Client: My target is a PDZ domain-containing protein from an Acidobacteriota bacterium: MFHNLSRTIVVAALLAGAAAVHADDPKCSASARECEQRIRQMLSGRRFLGVTIEEQRPGGLVVKAITAKSPAERYGLKEGDRLIALNGRSLTQASAKEFKQILAGARADGKLWLIIWRRGAYRRVDAQLEPYTKEQIDKIIAAHLAESHTTTAGAQ

My starting binder is an antibody Fv: VH: EVQLVQSGAEVKKPGESLKISCQAFGYTFTNYFMEWIRQMPGQGLEWIGLIDPKDGFINYNENFKGQATLSADKSSSTAYLQWSSLKASDTAMYFCARGNGPDEYSGPNAYWGQGTMVTVSS VL: DVVMTQTPLSLPVTPGEPASISCTSGQSSVDSDEDTSLHWYLQKPGQSPKLLIYKVSNRFSGVPDRFSGSGSGTDFTLKISRVEAEDVGVYFCSQEKINLSTFGQGTKLEIK

What is the site like?

Consultant: Its strands present hydrophobic and aromatic residues, including I84, A85, W113, I115, W117 and Y122, alongside charged R82, R123, R124 and D126. A loop adds R119 and G120. Target residues have no prefix, while H: and L: mark the binder's heavy and light chains, each numbered sequentially. All structures and outcomes here are computed, not measured. Each step is compared with the baseline, the best design so far.

Client: May I ask whether D to I at position H:52 is bad news for binding?

Consultant: Yes, it's predicted to be bad news. In CDR-H2, H:D52 rests against I115 and forms a salt bridge with R124. The variant cannot be placed reliably, but isoleucine has no charge, so losing that bridge is a likely cause.

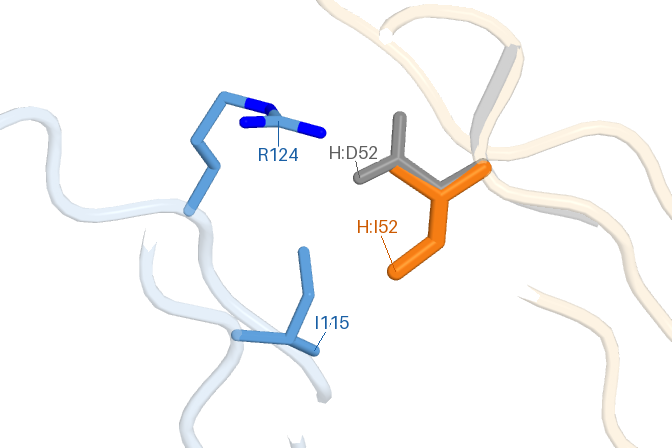
D to I at H:52, overlaid on the earlier pose near I115 and R124, with the old side chain gray, the new one orange and target residues blue. These views use one predicted model apiece and draw its polar contacts as dashes; the text counts only contacts that most of the models share.

Client: With K to A at position H:54 and S to N at L:32, is the binder a weaker or stronger partner?

Consultant: Weaker, the predictions suggest. H:K54 in CDR-H2 lies against W113 and R124 and pairs with D126, whereas L:S32 in CDR-L1 has no stable contact. Alanine cannot keep the salt bridge, though the new pose is uncertain and neither substitution is isolated.

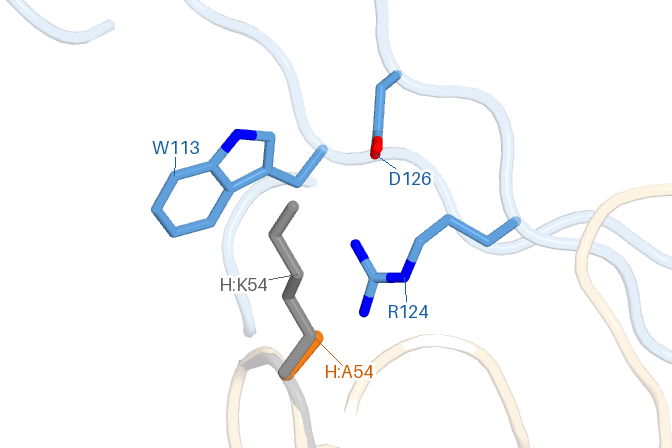
K to A at H:54, overlaid on the earlier pose near W113, R124 and D126.

Client: What do L to M at position H:50 and F to L at H:57 do to binding?

Consultant: They weaken predicted binding. Within CDR-H2, H:L50 meets Y122, and H:F57 covers I84, A85 and I115. Leucine may cover that hydrophobic patch less fully, but methionine could also be responsible, and no dependable pose emerges.

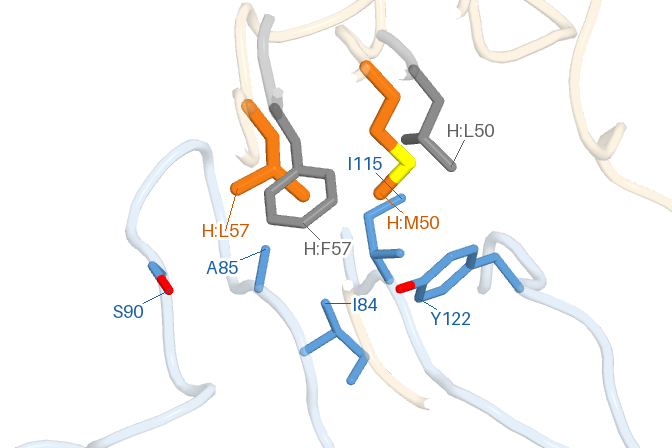
L to M at H:50 and F to L at H:57, with I84, A85, I115 and Y122.

Client: Is the effect of S to V at position L:37 on affinity positive, negative or null?

Consultant: Negative, as modelled. This CDR-L1 serine sits against G120. The variant's placement is unclear, but a branched, nonpolar side chain may fit poorly so close to the target's backbone.

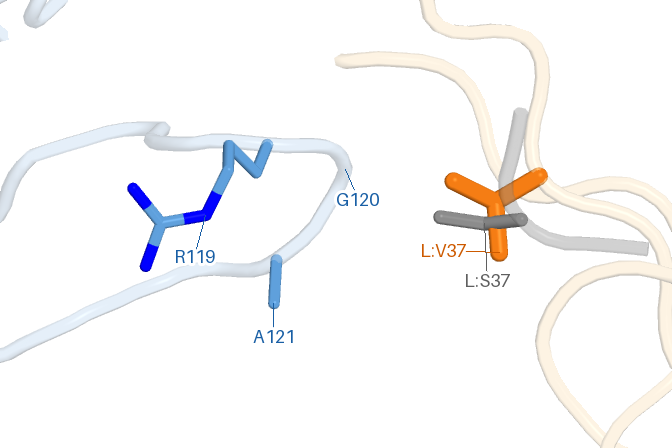
S to V at L:37, with R119, G120 and A121.

Client: I'm deciding whether to order K to Y at position H:54 with F to Y at H:57. Does it bind better or worse?

Consultant: Worse; predicted binding drops. The pair removes the charge that meets D126 and adds a hydroxyl to the ring over I84, A85 and I115. Either might hurt, and there is no trustworthy pose to consult.

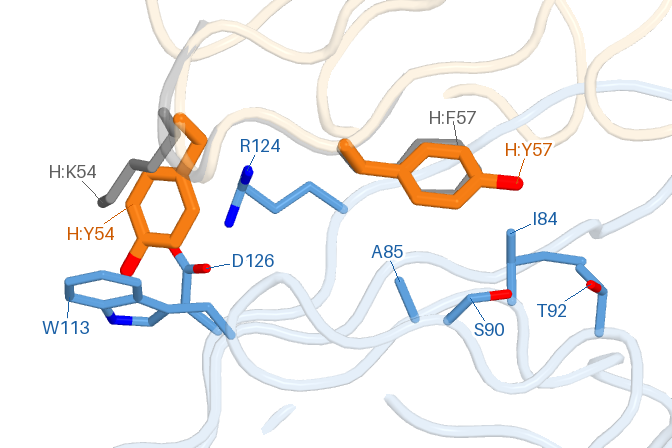
K to Y at H:54 and F to Y at H:57, overlaid on the earlier pose near I84, A85, R124 and D126.

Client: My supervisor asks: do K to S at position L:97 and I to P at L:98 make a better binder?

Consultant: Yes, it's predicted to be better, and becomes the baseline. In CDR-L3, L:K97 only grazes W117, and serine grazes Y122 too. Proline keeps isoleucine's W117 contact and backbone hydrogen bond to Y122, but gives up R82 and I84.

Meanwhile L:V30 reaches R82 and L:D31 gains packing and a hydrogen bond with W117, although H:F33 and H:E104 lose contacts with R123. Proline's rigidity may help seat the light chain, but the credit belongs to the pair.

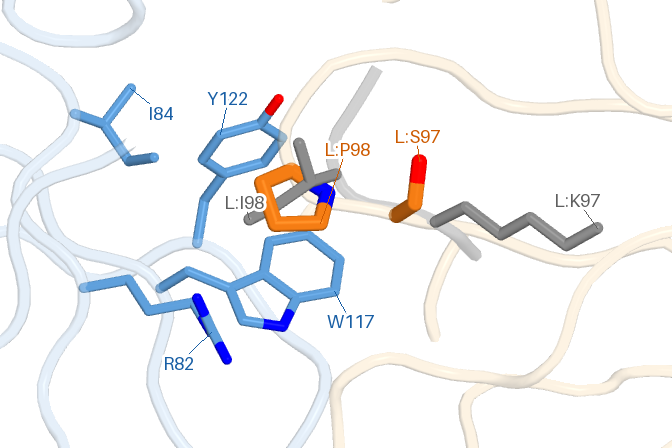
K to S at L:97 and I to P at L:98, with R82, I84, W117 and Y122.

Client: Is S to Y at position L:37 bad news for this baseline?

Consultant: Yes, very bad news for predicted binding. The serine now both touches G120 and hydrogen-bonds to its backbone. Tyrosine yields no reliable pose, and its bulk probably disturbs that close fit.

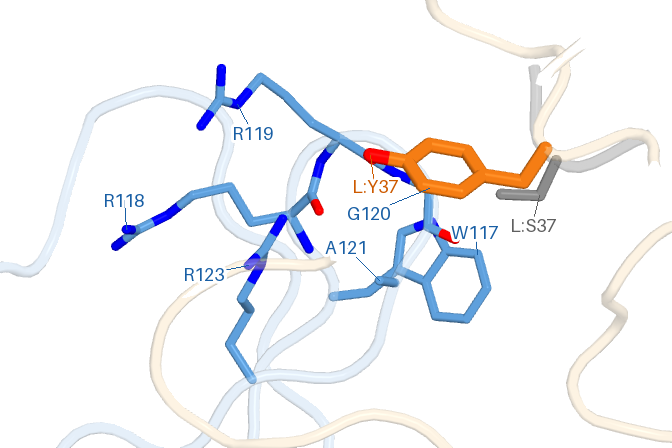
S to Y at L:37, overlaid on the earlier pose near R119, G120 and A121.

Client: Do K to I at position H:54 and D to W at L:35 make a weaker or stronger partner?

Consultant: Much weaker, it appears from the modelling, with the pose unresolved. Isoleucine cannot bridge to D126, and tryptophan replaces a CDR-L1 acid lying against R119. Both plausibly spoil the charge match, in unknown proportions.

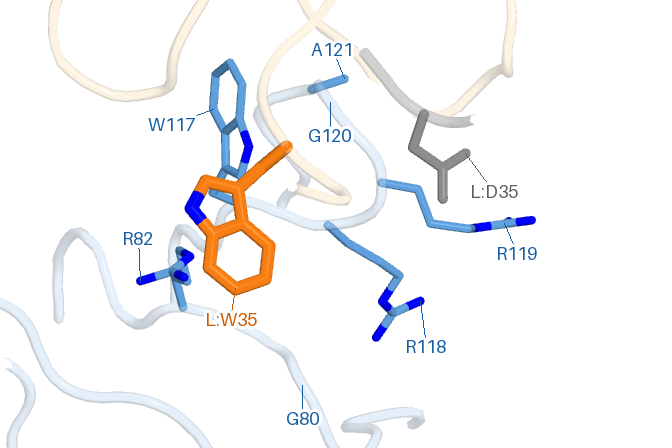
D to W at L:35, overlaid on the earlier pose near W117, R119 and G120.

Client: What happens to binding with K to H at position H:54 and S to I at L:97?

Consultant: It is expected to weaken sharply. Histidine, shorter and mostly neutral, is probably a poor partner for D126, while isoleucine adds bulk where serine skims W117 and Y122. The new contacts are uncertain, and either change could matter.

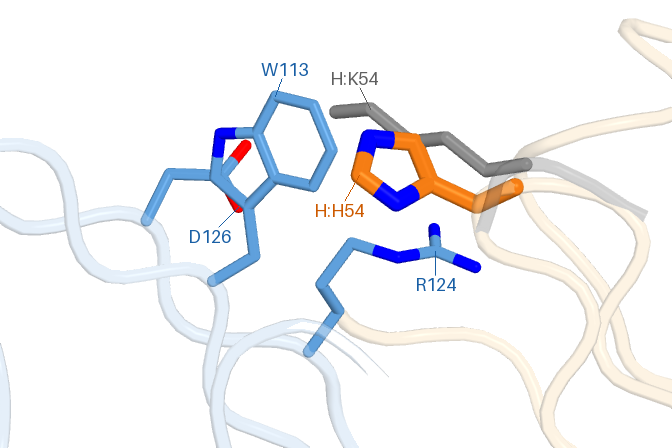
K to H at H:54, overlaid on the earlier pose near W113, R124 and D126.

Client: Is F to S at position H:57 with N to M at H:100 positive, negative or null for affinity?

Consultant: Strongly negative, by prediction. Serine removes the ring covering I84, A85, S90 and I115, and methionine replaces a CDR-H3 asparagine touching A121. Lost hydrophobic cover is a reasonable guess, but this step neither isolates it nor gives a credible pose.

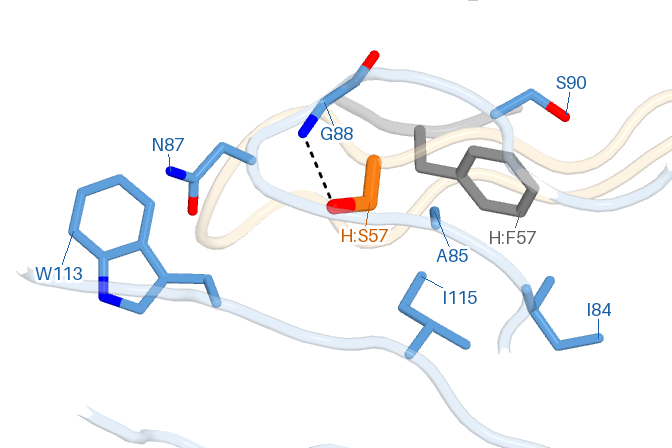
F to S at H:57, with I84, A85, S90 and I115.

Client: Before I order F to W at position H:57, does it bind better or worse than the baseline?

Consultant: Better; predicted binding improves, and the substitution is carried forward. Tryptophan keeps I84, A85 and I115 and trades S90 for Y122, while H:F33 regains R123. The larger ring system seems to cover the hydrophobic patch more fully.

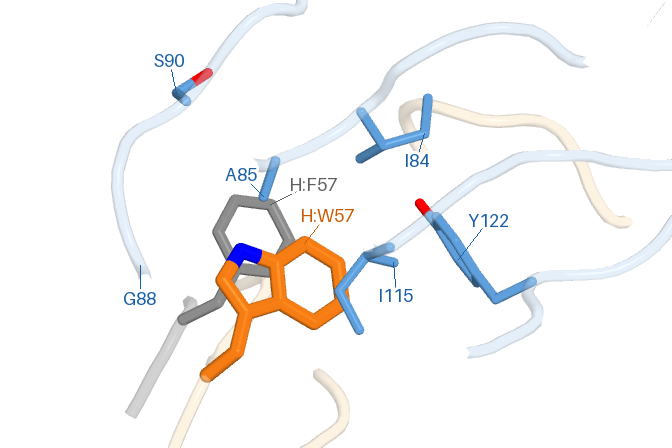
F to W at H:57, with I84, A85, S90, I115 and Y122.

Client: Could you check for my supervisor whether D to T at position H:55 with P to D at H:102 is a better binder?

Consultant: Yes, it's computed to be better, and both join the baseline. In CDR-H2, threonine touches W113 as aspartate does. In CDR-H3, proline has no lasting contact, whereas H:D102 makes a backbone hydrogen bond to R123 and a salt bridge with R124. Those bonds offer an explanation, though threonine may contribute too.

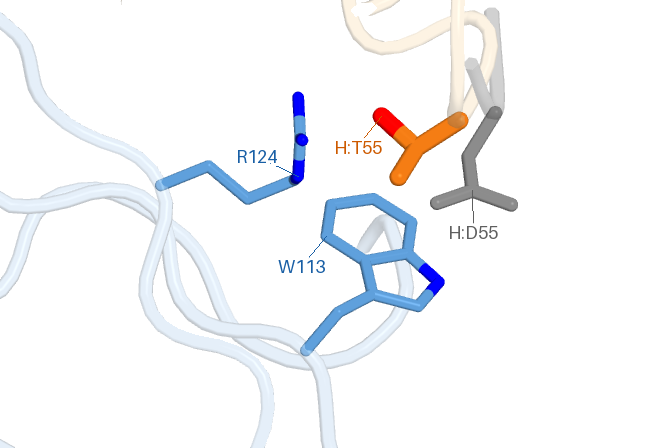
D to T at H:55, with W113 and R124.

Client: If you don't mind, is V to I at position L:30 bad news?

Consultant: No, neither good nor bad in the predictions, so valine stays. Both residues lean on R82 from CDR-L1, and the extra carbon apparently adds little.

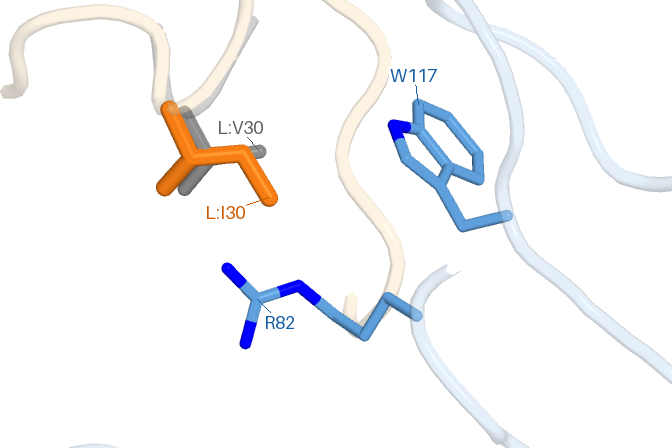
V to I at L:30, with R82 and W117.

Client: Is the variant with S to G at position H:106 and S to Y at L:37 a weaker or stronger partner?

Consultant: Far weaker, as modelled. In CDR-H3, H:S106 has no consistent contact, and glycine only brushes R119 through A121 and R123. L:Y37 touches R119 and G120, hydrogen-bonding to the backbone of R119 instead of G120. L:D33 gains R119, but packing is lost between L:V30 and R82, L:D31 and W117, and L:D35 and R119. Tyrosine may be unseating its CDR-L1 neighbours, consistent with its result alone.

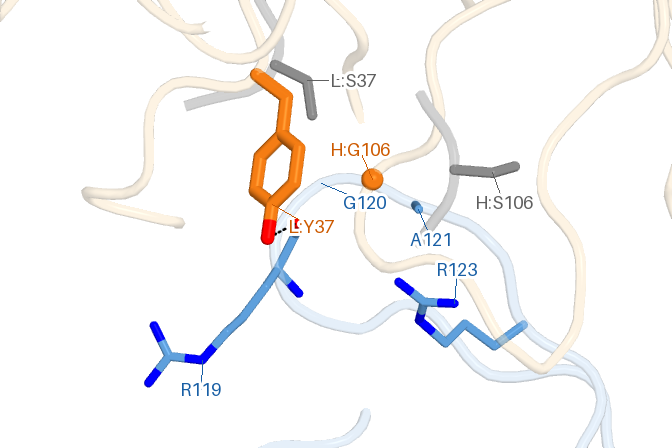
S to G at H:106 and S to Y at L:37 near R119, G120, A121 and R123, with the old binder overlaid on the new pose.

Client: What do N to L at position H:109 and S to Y at L:37 do to binding?

Consultant: They weaken computed binding. Neither residue at H:109, in CDR-H3, holds a target contact. Tyrosine lies against G120 and A121 without serine's hydrogen bond, and the binder shifts. CDR-H2 gains contacts with N87, G88 and W113, but H:T30 loses R124, H:F33 loses R123 and H:N100 loses A121. The gains apparently fail to compensate.

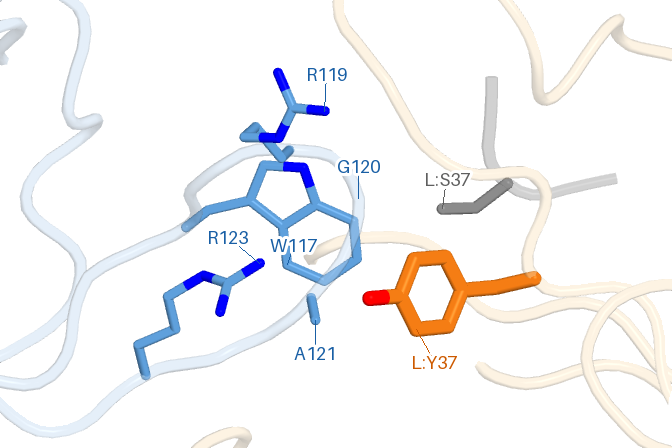
S to Y at L:37, with W117, R119, G120, A121 and R123.

Client: Is the effect of D to Y at position L:31 positive, negative or null?

Consultant: Negative for predicted affinity. This CDR-L1 aspartate nestles against W117 and hydrogen-bonds to both W117 and the G120 backbone. Tyrosine meets R82 instead, while L:V30 loses R82 and L:D35 loses its packing against R119. New contacts join H:D52 to I115, H:W57 to G88 and the L:E34 backbone to G120, but seemingly cannot replace the aspartate's bonds.

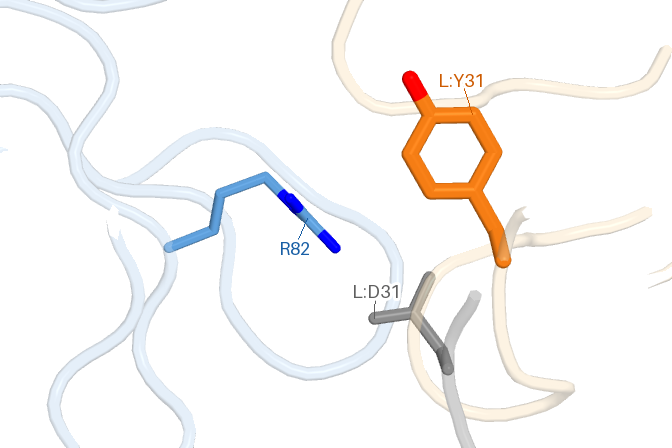
D to Y at L:31 near R82, with the old binder overlaid on the new pose.

Client: Which design comes out best overall?

Consultant: The one carrying D to T at H:55, F to W at H:57, P to D at H:102, K to S at L:97 and I to P at L:98. It is predicted to be far better than the start, with moderate confidence in its interface.

Its sequence is: VH: EVQLVQSGAEVKKPGESLKISCQAFGYTFTNYFMEWIRQMPGQGLEWIGLIDPKTGWINYNENFKGQATLSADKSSSTAYLQWSSLKASDTAMYFCARGNGDDEYSGPNAYWGQGTMVTVSS VL: DVVMTQTPLSLPVTPGEPASISCTSGQSSVDSDEDTSLHWYLQKPGQSPKLLIYKVSNRFSGVPDRFSGSGSGTDFTLKISRVEAEDVGVYFCSQESPNLSTFGQGTKLEIK

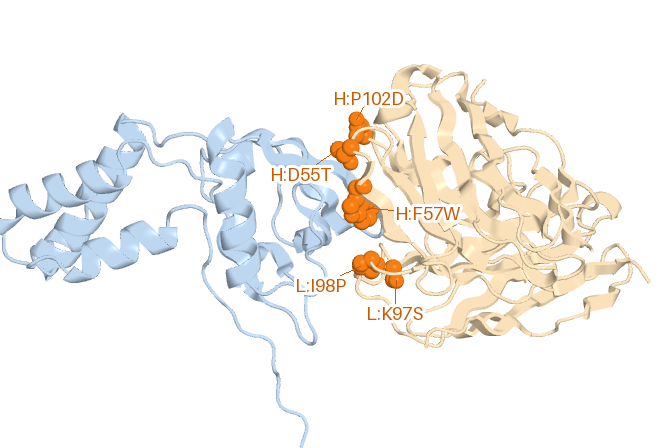
The whole final complex, with the target pale blue, the binder pale orange and side chains that differ from the start as orange spheres.

Client: So what does this target want from a binder?

Consultant: The predictions favor hydrophobic cover over the strands, with acids meeting the surrounding arginines. A large aromatic, tryptophan, suits H:57, where it spans I84, A85, W113, I115 and Y122. H:F33 and H:L50 also flank Y122, which hydrogen-bonds with H:N59, H:N100 and the L:P98 backbone. H:D52 and H:D102 pair with R124, L:E34 and L:D35 with R119, and H:K54 with D126. Serine at L:97 with proline at L:98 is supported only as a pair, as is threonine at H:55 with aspartate at H:102.

Near W117 and G120, the predictions favor small hydrogen-bonding side chains, L:D31 and L:S37. They argue against tyrosine at either position, valine at L:37 and isoleucine at H:52. Keeping H:K54, despite its nearness to positive R124, and avoiding smaller residues at H:57 also look prudent, though that evidence comes entirely from paired substitutions.